# Side-chain edits in a minibinder for a bdelloid caspase-family protein

The target is a caspase family p20 domain-containing protein from Bdelloidea, and the sequence shown may be a single domain of it.

Target sequence: MATLSGSMSKMHRKVALVIANQSYSKRPLANSVNDANDLADALRIIGFEVTLGADCTHQEMANLIDDFADKIQDQDLVMFYFAGHGFQYKEQNYLLPVDADEKIKRETNIKFNSI

Starting binder sequence: MARFEYRRLRDEDGNEYLEVVTDDIDDIVAIAREVDESPDDIPLLGYRYDPEPGEVTFFDFRKRRRR

The predicted pose of the binder on its target:
């Protein structure tokens, strides 16, 4: 847009939570943390305040997501990003913490549909 | 061809959102910039195709909300 239009301001916070897990004991991934770092750097360049979690346990993920959701304000542009193991069951997304037990699927995993 | 596809979906509360699938992290950054510049407030949920078995990458954008 070459000129401002509509309201005089699009002044809003841009906030992101970026979580990447790769150091799973049974099925490690190679690039999740590097991808998350690259994304966080690029988002900061375009004005996002980014919180980054790497190789997060179940409790760490739950805390990060809850704390992030609690600080969201009206008018915020909000992004959540996850890279790691996951699956879909009955149209629900489940994110695996880095300490996920291979024999326990739904109860140790984070169900996520939206922030 | 297209790097990503959009699908219109509804969450458990009946709120609409767009689902997008991409295979490149640079697309995720471009999408974030487009959402920031857009007047639309429909949330966007994205996935990245990854070649490793069991790996998923997804992202969720929420525009500003009026309460």
């Amino acid at each position: 847009m070459a000129t401002l239009s509509g309201s005089m301001s699009k002044m809003h916070r841009k906030v992101a939570l970026v979580i990447a897990n790769q150091s799973y004991s049974k099925r490690p991934l190679a690039n999740s943390v590097n991808d998350a770092n690259d994304l966080a750097d690029a988002l900061r360049i375009i004005g996002f305040e980014v919180t980054l979690g790497a190789d997060c346990t179940h409790q760490e993920m739950a805390n990060l997501i809850d704390d992030f959701a609690d600080k969201i304000q009206d008018q915020d542009l909000v992004m959540f990003y996850f890279a790691g193991h996951g699956f879909q069951y009955k149209e629900q997304n489940y994110l695996l913490p880095v300490d996920a037990d291979e024999k326990i699927k739904r109860e140790t995993n984070i169900k996520f549909n939206s922030i | 061809m297209a790097r990503f596809e959009y699908r219109r979906l509804r969450d458990e509360d009946g709120n609409e959102y767009l689902e997008v699938v991409t295979d490149d992290i640079d697309d995720i950054v471009a999408i974030a910039r487009e959402v920031d510049e857009s007047p639309d407030d429909i949330p966007l949920l994205g996935y990245r195709y990854d070649p490793e078995p069991g790996e998923v990458t997804f992202f969720d954008f929420r525009k500003r909300r009026r309460r």

All structures and binding outcomes described here are computational predictions, and none has been measured.

## Helix 1 and the middle of strand 4

The I25S variant has weaker predicted binding than the starting binder, which remains the parent sequence. Ile25, in the binder's first helix, rests against target Asp35 and Leu39. Serine is shorter and polar, so it probably cannot cover the leucine as isoleucine does. The model finds no reliable placement for this variant, leaving its new contacts unknown.

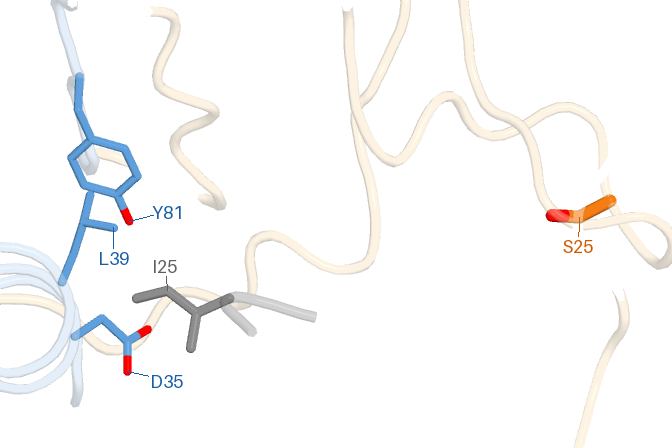
I25S overlaid on the parent pose, with the old side chain in gray, the new one in orange, and target Asp35, Leu39 and Tyr81 in blue. These views use one predicted model apiece and draw its polar contacts as dashes; the text follows the consensus of the predictions, so the two can differ.

F58N, in binder strand 4, is inferior by the score and is not kept. In the parent sequence, Phe58 forms a main-chain hydrogen bond with target Phe82 and sets its ring against target Phe80 and Phe112. Asparagine could in principle keep the backbone bond, but its small amide is a poor substitute for a ring among aromatic neighbours. This explanation is an inference, since the variant's pose is uncertain.

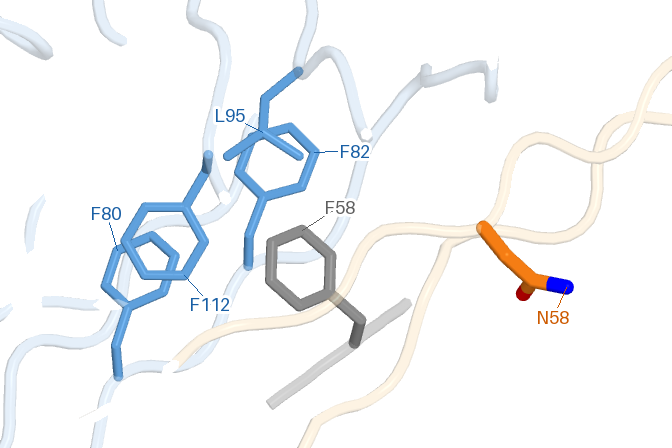
F58N overlaid on the parent pose, with target Phe80, Phe82, Leu95 and Phe112.

With R33V the design is less likely to bind, by the model, and the parent sequence stands. Although charged, Arg33 of binder helix 1 contributes a packing contact, with target Ile46. The short, β-branched valine may fail to reach that residue, and it is also less favorable in a helix. No dependable model of the complex is available to separate these possibilities.

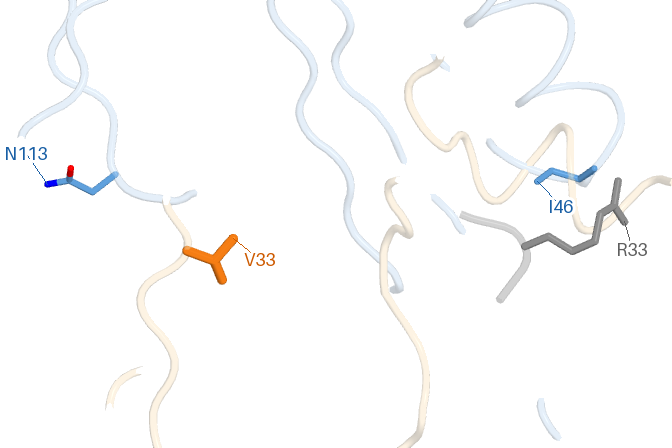
R33V overlaid on the parent pose, with target Ile46 and Asn113.

F58K weakens predicted binding, so the binder retains Phe58. Lysine has a long aliphatic stem, but it offers no flat face to target Phe80 and Phe112, and its charge would probably be costly to bury beside them. Where the lysine would actually lie is unresolved.

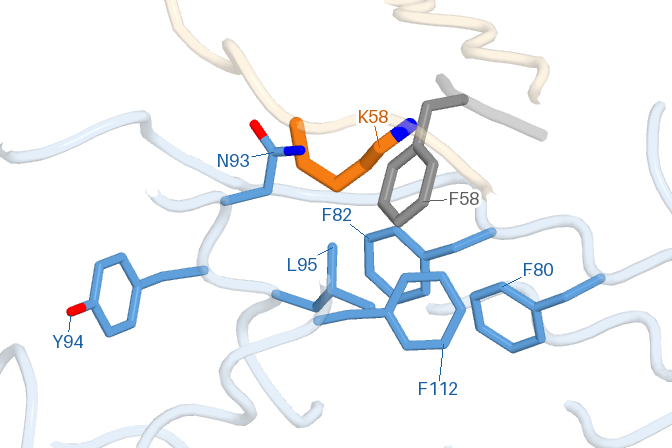
F58K overlaid on the parent pose, with target Phe80, Phe82, Asn93, Tyr94, Leu95 and Phe112.

The F58R variant is inferior to the parent sequence by the score and is set aside. Arginine ends in a planar group, yet this variant also lacks a trustworthy placement on the target. Taken together, the asparagine, lysine and arginine results suggest that the surface around target Phe80 and Phe112 prefers a nonpolar partner.

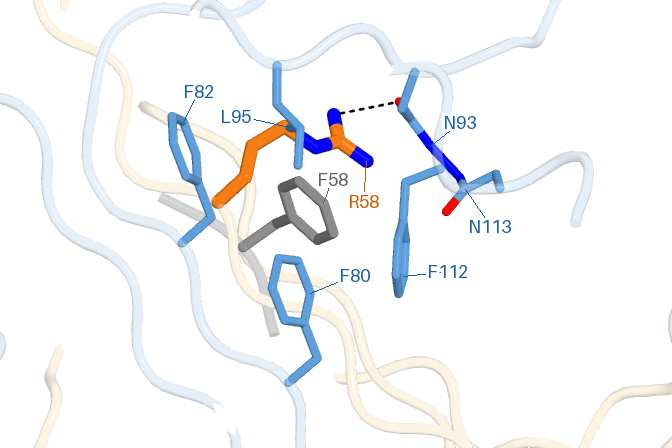
F58R, shown with target Phe80, Phe82, Asn93, Leu95, Phe112 and Asn113.

## Along strand 4 and the loop before it

R64T makes predicted binding much stronger, and this variant becomes the parent sequence. Arg64, toward the end of binder strand 4, engages the target only through a main-chain hydrogen bond with Asp76. Thr64 preserves that bond, sits against target Ile72, and hydrogen-bonds to the backbone of target Gln73, Gln75 and Asp76. Threonine suits a strand and holds its hydroxyl close to the main chain, which plausibly lets it fit where this target loop runs into a strand. Farther away, binder Tyr47 gains a hydrogen bond to target Gln88, while binder Glu52 contacts target Ala30 and bonds to its backbone, so the benefit may not be wholly local.

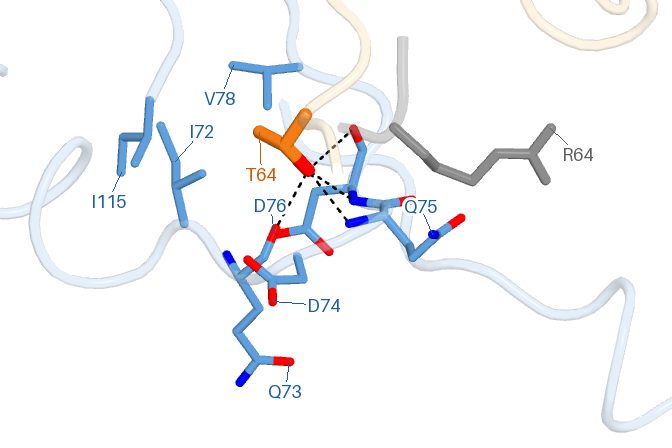
R64T, shown with target Ile72, Gln73, Asp74, Gln75, Asp76, Val78 and Ile115.

D60W is superior by the score and is carried forward, making the parent sequence R64T+D60W. Binder Asp60 pairs with target Phe80 through the backbone alone. Tryptophan maintains the pairing and adds packing against target Phe80 and Phe112. Nearby, binder Arg62 exchanges a contact with target Ser114 for a hydrogen bond to the backbone of target Ile115. The likely source of the gain is that a broad indole covers an aromatic patch for which a small carboxylate is poorly suited.

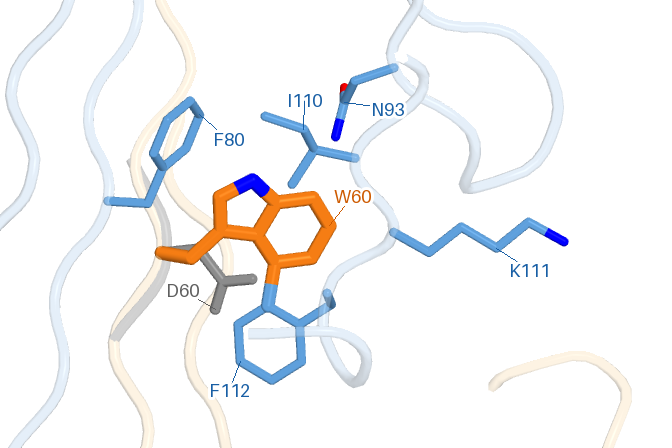
D60W, shown with target Phe80, Asn93, Ile110, Lys111 and Phe112.

When F58R is applied to this parent sequence, predicted binding is far weaker, and the edit is dropped. Here binder Phe58 lies against target Asn93 and Leu95 while keeping its backbone bond to target Phe82. With arginine, the model cannot settle on a bound arrangement. The added contacts at binder positions 60 and 64 apparently do not make the phenyl ring dispensable.

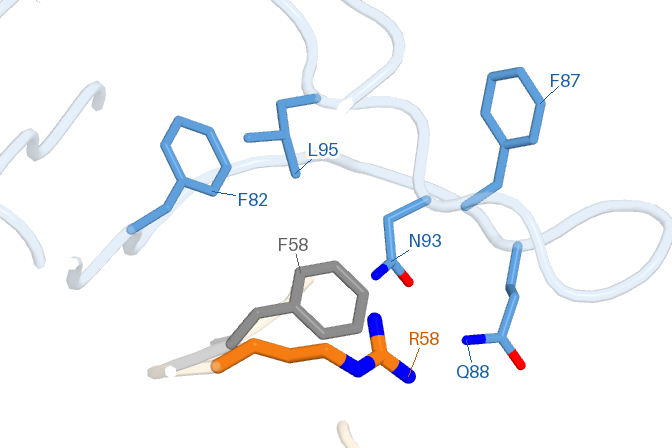
F58R, shown with target Phe82, Phe87, Gln88, Asn93 and Leu95.

P53T makes the design more likely to bind, by the model, and the parent sequence becomes R64T+D60W+P53T. Pro53, in the binder loop preceding strand 4, only grazes target His85, and Thr53 is similarly marginal against target Leu29 and His85. The salt bridge from binder Arg48 to target Asp35 disappears, as do the contact of binder Glu52 with target Leu29 and the backbone hydrogen bond from binder Gly54 to target His85. Binder Glu55 also comes near the like-charged target Asp35. These contacts do not explain the improvement, although removing proline may let the loop adopt a more comfortable shape.

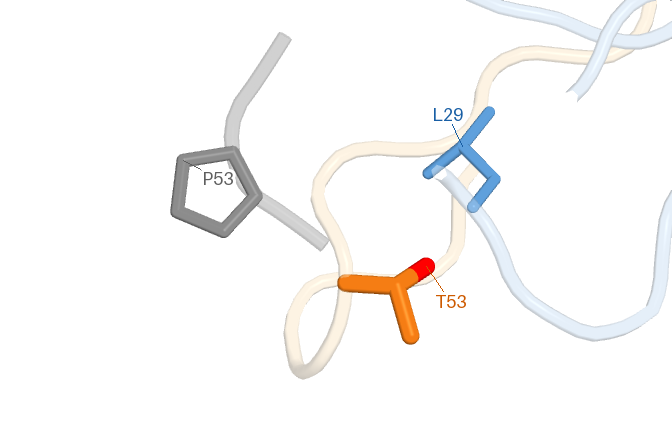
P53T beside target Leu29, with the previous binder overlaid on the new pose.

R62V leaves predicted binding essentially unchanged and is not adopted. Both residues at this strand 4 position make the same main-chain hydrogen bond with target Val78. Valine adds packing against Val78, but binder Trp60 loses its own contact there, so one interaction may simply replace another. The bond from binder Gly54 to target His85 returns and binder Val56 meets target Phe82, without evident net benefit.

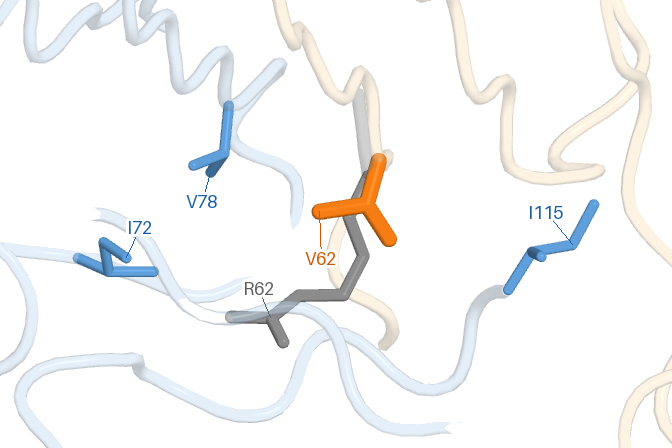
R62V, shown with target Ile72, Val78 and Ile115.

## The C-terminal part of helix 1

By the score, D36L is comparable to the parent sequence, which is retained. Binder Asp36 forms a hydrogen bond with target His12 and a salt bridge with target Lys14, and also rests against Lys14 and Leu77. Leucine gives up both polar interactions but preserves the packing, and binder Val35 gains a contact with target Leu77. The polar bonds may be worth little overall, as is common when water competes for the same groups.

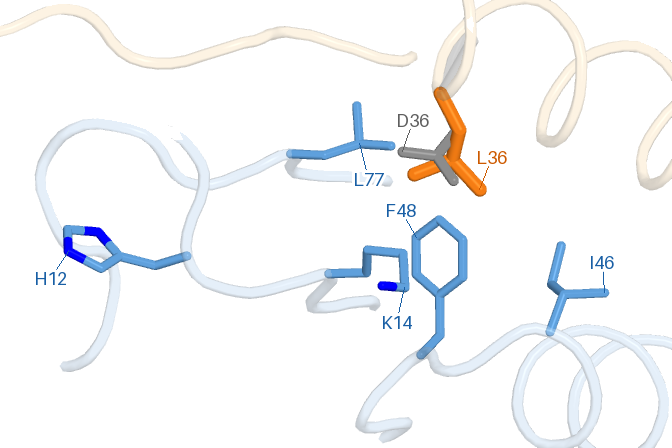
D36L, shown with target His12, Lys14, Ile46, Phe48 and Leu77.

Predicted binding is weaker with A32L, and the edit is discarded. Binder Ala32 fits against target Phe48, whereas leucine contacts target Met79 instead. Losses appear along the helix: binder Ile25 parts from target Leu39, binder Arg33 from target Ile46, and binder Asp36 loses its salt bridge to target Lys14. This pattern suggests that the larger side chain props the helix away from the target. Even on a hydrophobic surface, extra bulk needs room.

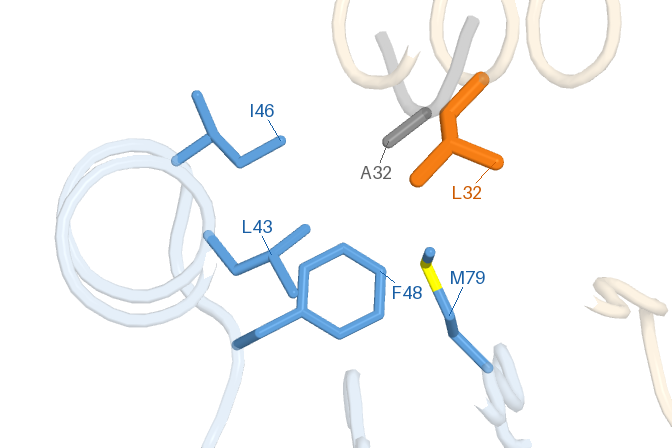
A32L, shown with target Leu43, Ile46, Phe48 and Met79.

## The C-terminal tail

The R66Y variant is about as likely to bind as the parent sequence, by the model, and is not carried forward. Arg66, in the binder's tail, has only a glancing contact with target Asp74. Tyr66 lies against that residue and makes a backbone hydrogen bond to it. Such contacts may add little because a chain end tends to be mobile and exposed to solvent.

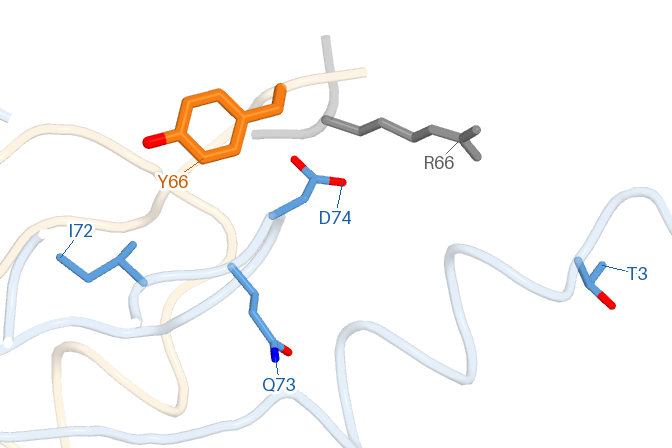
R66Y, shown with target Thr3, Ile72, Gln73 and Asp74.

## Where strand 4 and helix 1 meet the same target strand

F59I is far inferior by the score, so the parent sequence keeps phenylalanine. Phe59, in binder strand 4, packs against target Tyr81, and isoleucine still touches that residue. Among its neighbours, binder Trp60 loses target Val78 and gains Ser114, while binder Phe61 loses target Leu77. A branched aliphatic group may match the tyrosine less well than a ring does, and may shift the adjoining strand. Retaining a contact partner does not guarantee an equally good fit.

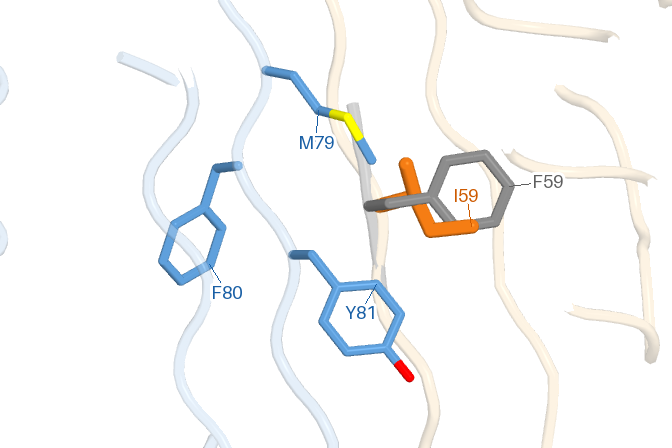
F59I, shown with target Met79, Phe80 and Tyr81.

I28S greatly weakens predicted binding and is rejected. Ile28 of binder helix 1 spans Leu39 in a target helix and Tyr81 in a target strand. Serine scarcely reaches either of them, or target Met79. Binder Ile25, Arg33 and Phe58 also lose their contacts with target Leu39, Ile46 and Phe112, respectively. Ile28 therefore appears to be a hydrophobic anchor that helps seat the surrounding interface.

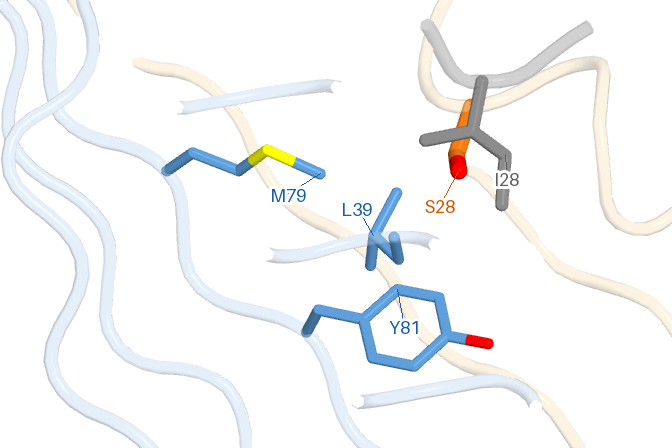
I28S, shown with target Leu39, Met79 and Tyr81.

With D36G, predicted binding stays about level, and the parent sequence is unchanged. Glycine lacks the aspartate's interactions with target His12 and Lys14 and only brushes target Leu77. Elsewhere, binder Phe61 loses target Leu77, while the gains include contacts from binder Ile25 to target Asp38 and from binder Val56 to target Phe82. Since both leucine and glycine are tolerated, the side chain at this helix position seems to contribute little on balance.

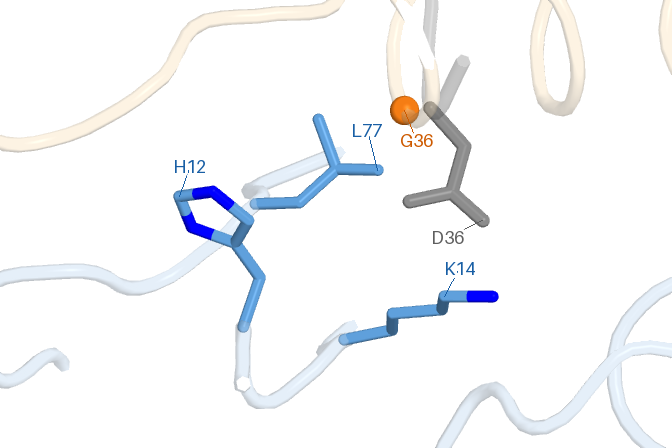
D36G, shown with target His12, Lys14 and Leu77.

F61G leaves the design much less likely to bind, by the model, and is not retained. Phe61 of binder strand 4 covers target Leu77 and Met79, whereas glycine makes only faint contact with target Val78 and Met79. Binder Trp60 also separates from target Phe80 and Ile115. Binder Ala32 and Val35 pick up target Met79 and Leu77, respectively, but this does not compensate. Removing the ring probably leaves a gap, and glycine's flexibility may loosen the strand as well.

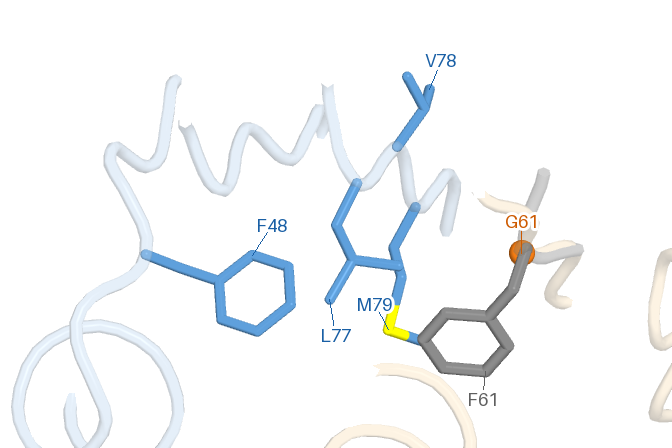
F61G, shown with target Phe48, Leu77, Val78 and Met79.

## The interface as a whole

The highest-ranked variant is R64T+D60W+P53T, whose predicted binding is much stronger than that of the starting binder and whose interface is modelled with confidence.

Final binder sequence: MARFEYRRLRDEDGNEYLEVVTDDIDDIVAIAREVDESPDDIPLLGYRYDPETGEVTFFWFRKTRRR

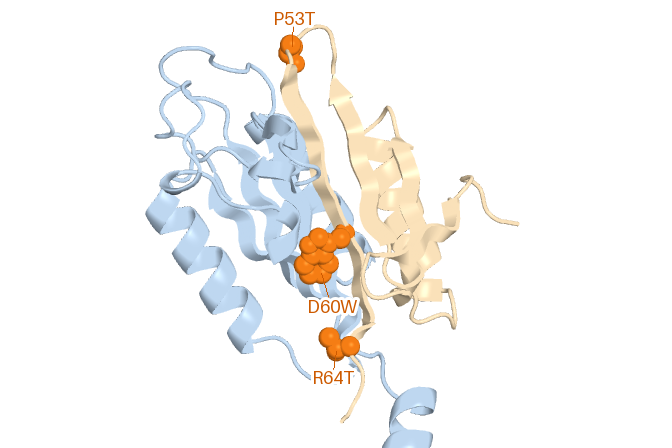
The final complex, with the target in pale blue, the binder in pale orange, and the side chains changed by P53T, D60W and R64T as orange spheres.

The predictions favor a binder strand that pairs with the target backbone at Asp76, Val78, Phe80, Phe82 and Gly84 and carries aromatic side chains on both faces. On one face, binder Phe58 meets target Asn93, Leu95 and Phe112, and binder Trp60 covers target Val78, Phe80, Phe112 and Ile115. On the other, binder Phe59 meets target Tyr81, and binder Phe61 covers target Leu77 and Met79. Threonine is favored at binder position 64, where it bonds to the target backbone, and at position 53, for less clear reasons.

In binder helix 1, the predictions favor hydrophobic Ile25 and Ile28 against target Leu39, a small Ala32 against target Phe48, and the long Arg33 beside target Ile46. Binder positions 36, 62 and 66 tolerate the replacements examined. The edits to avoid, by the model, are polar or charged residues at 58, serine at 25 or 28, added bulk at 32, valine at 33, and loss of the ring at 59 or 61.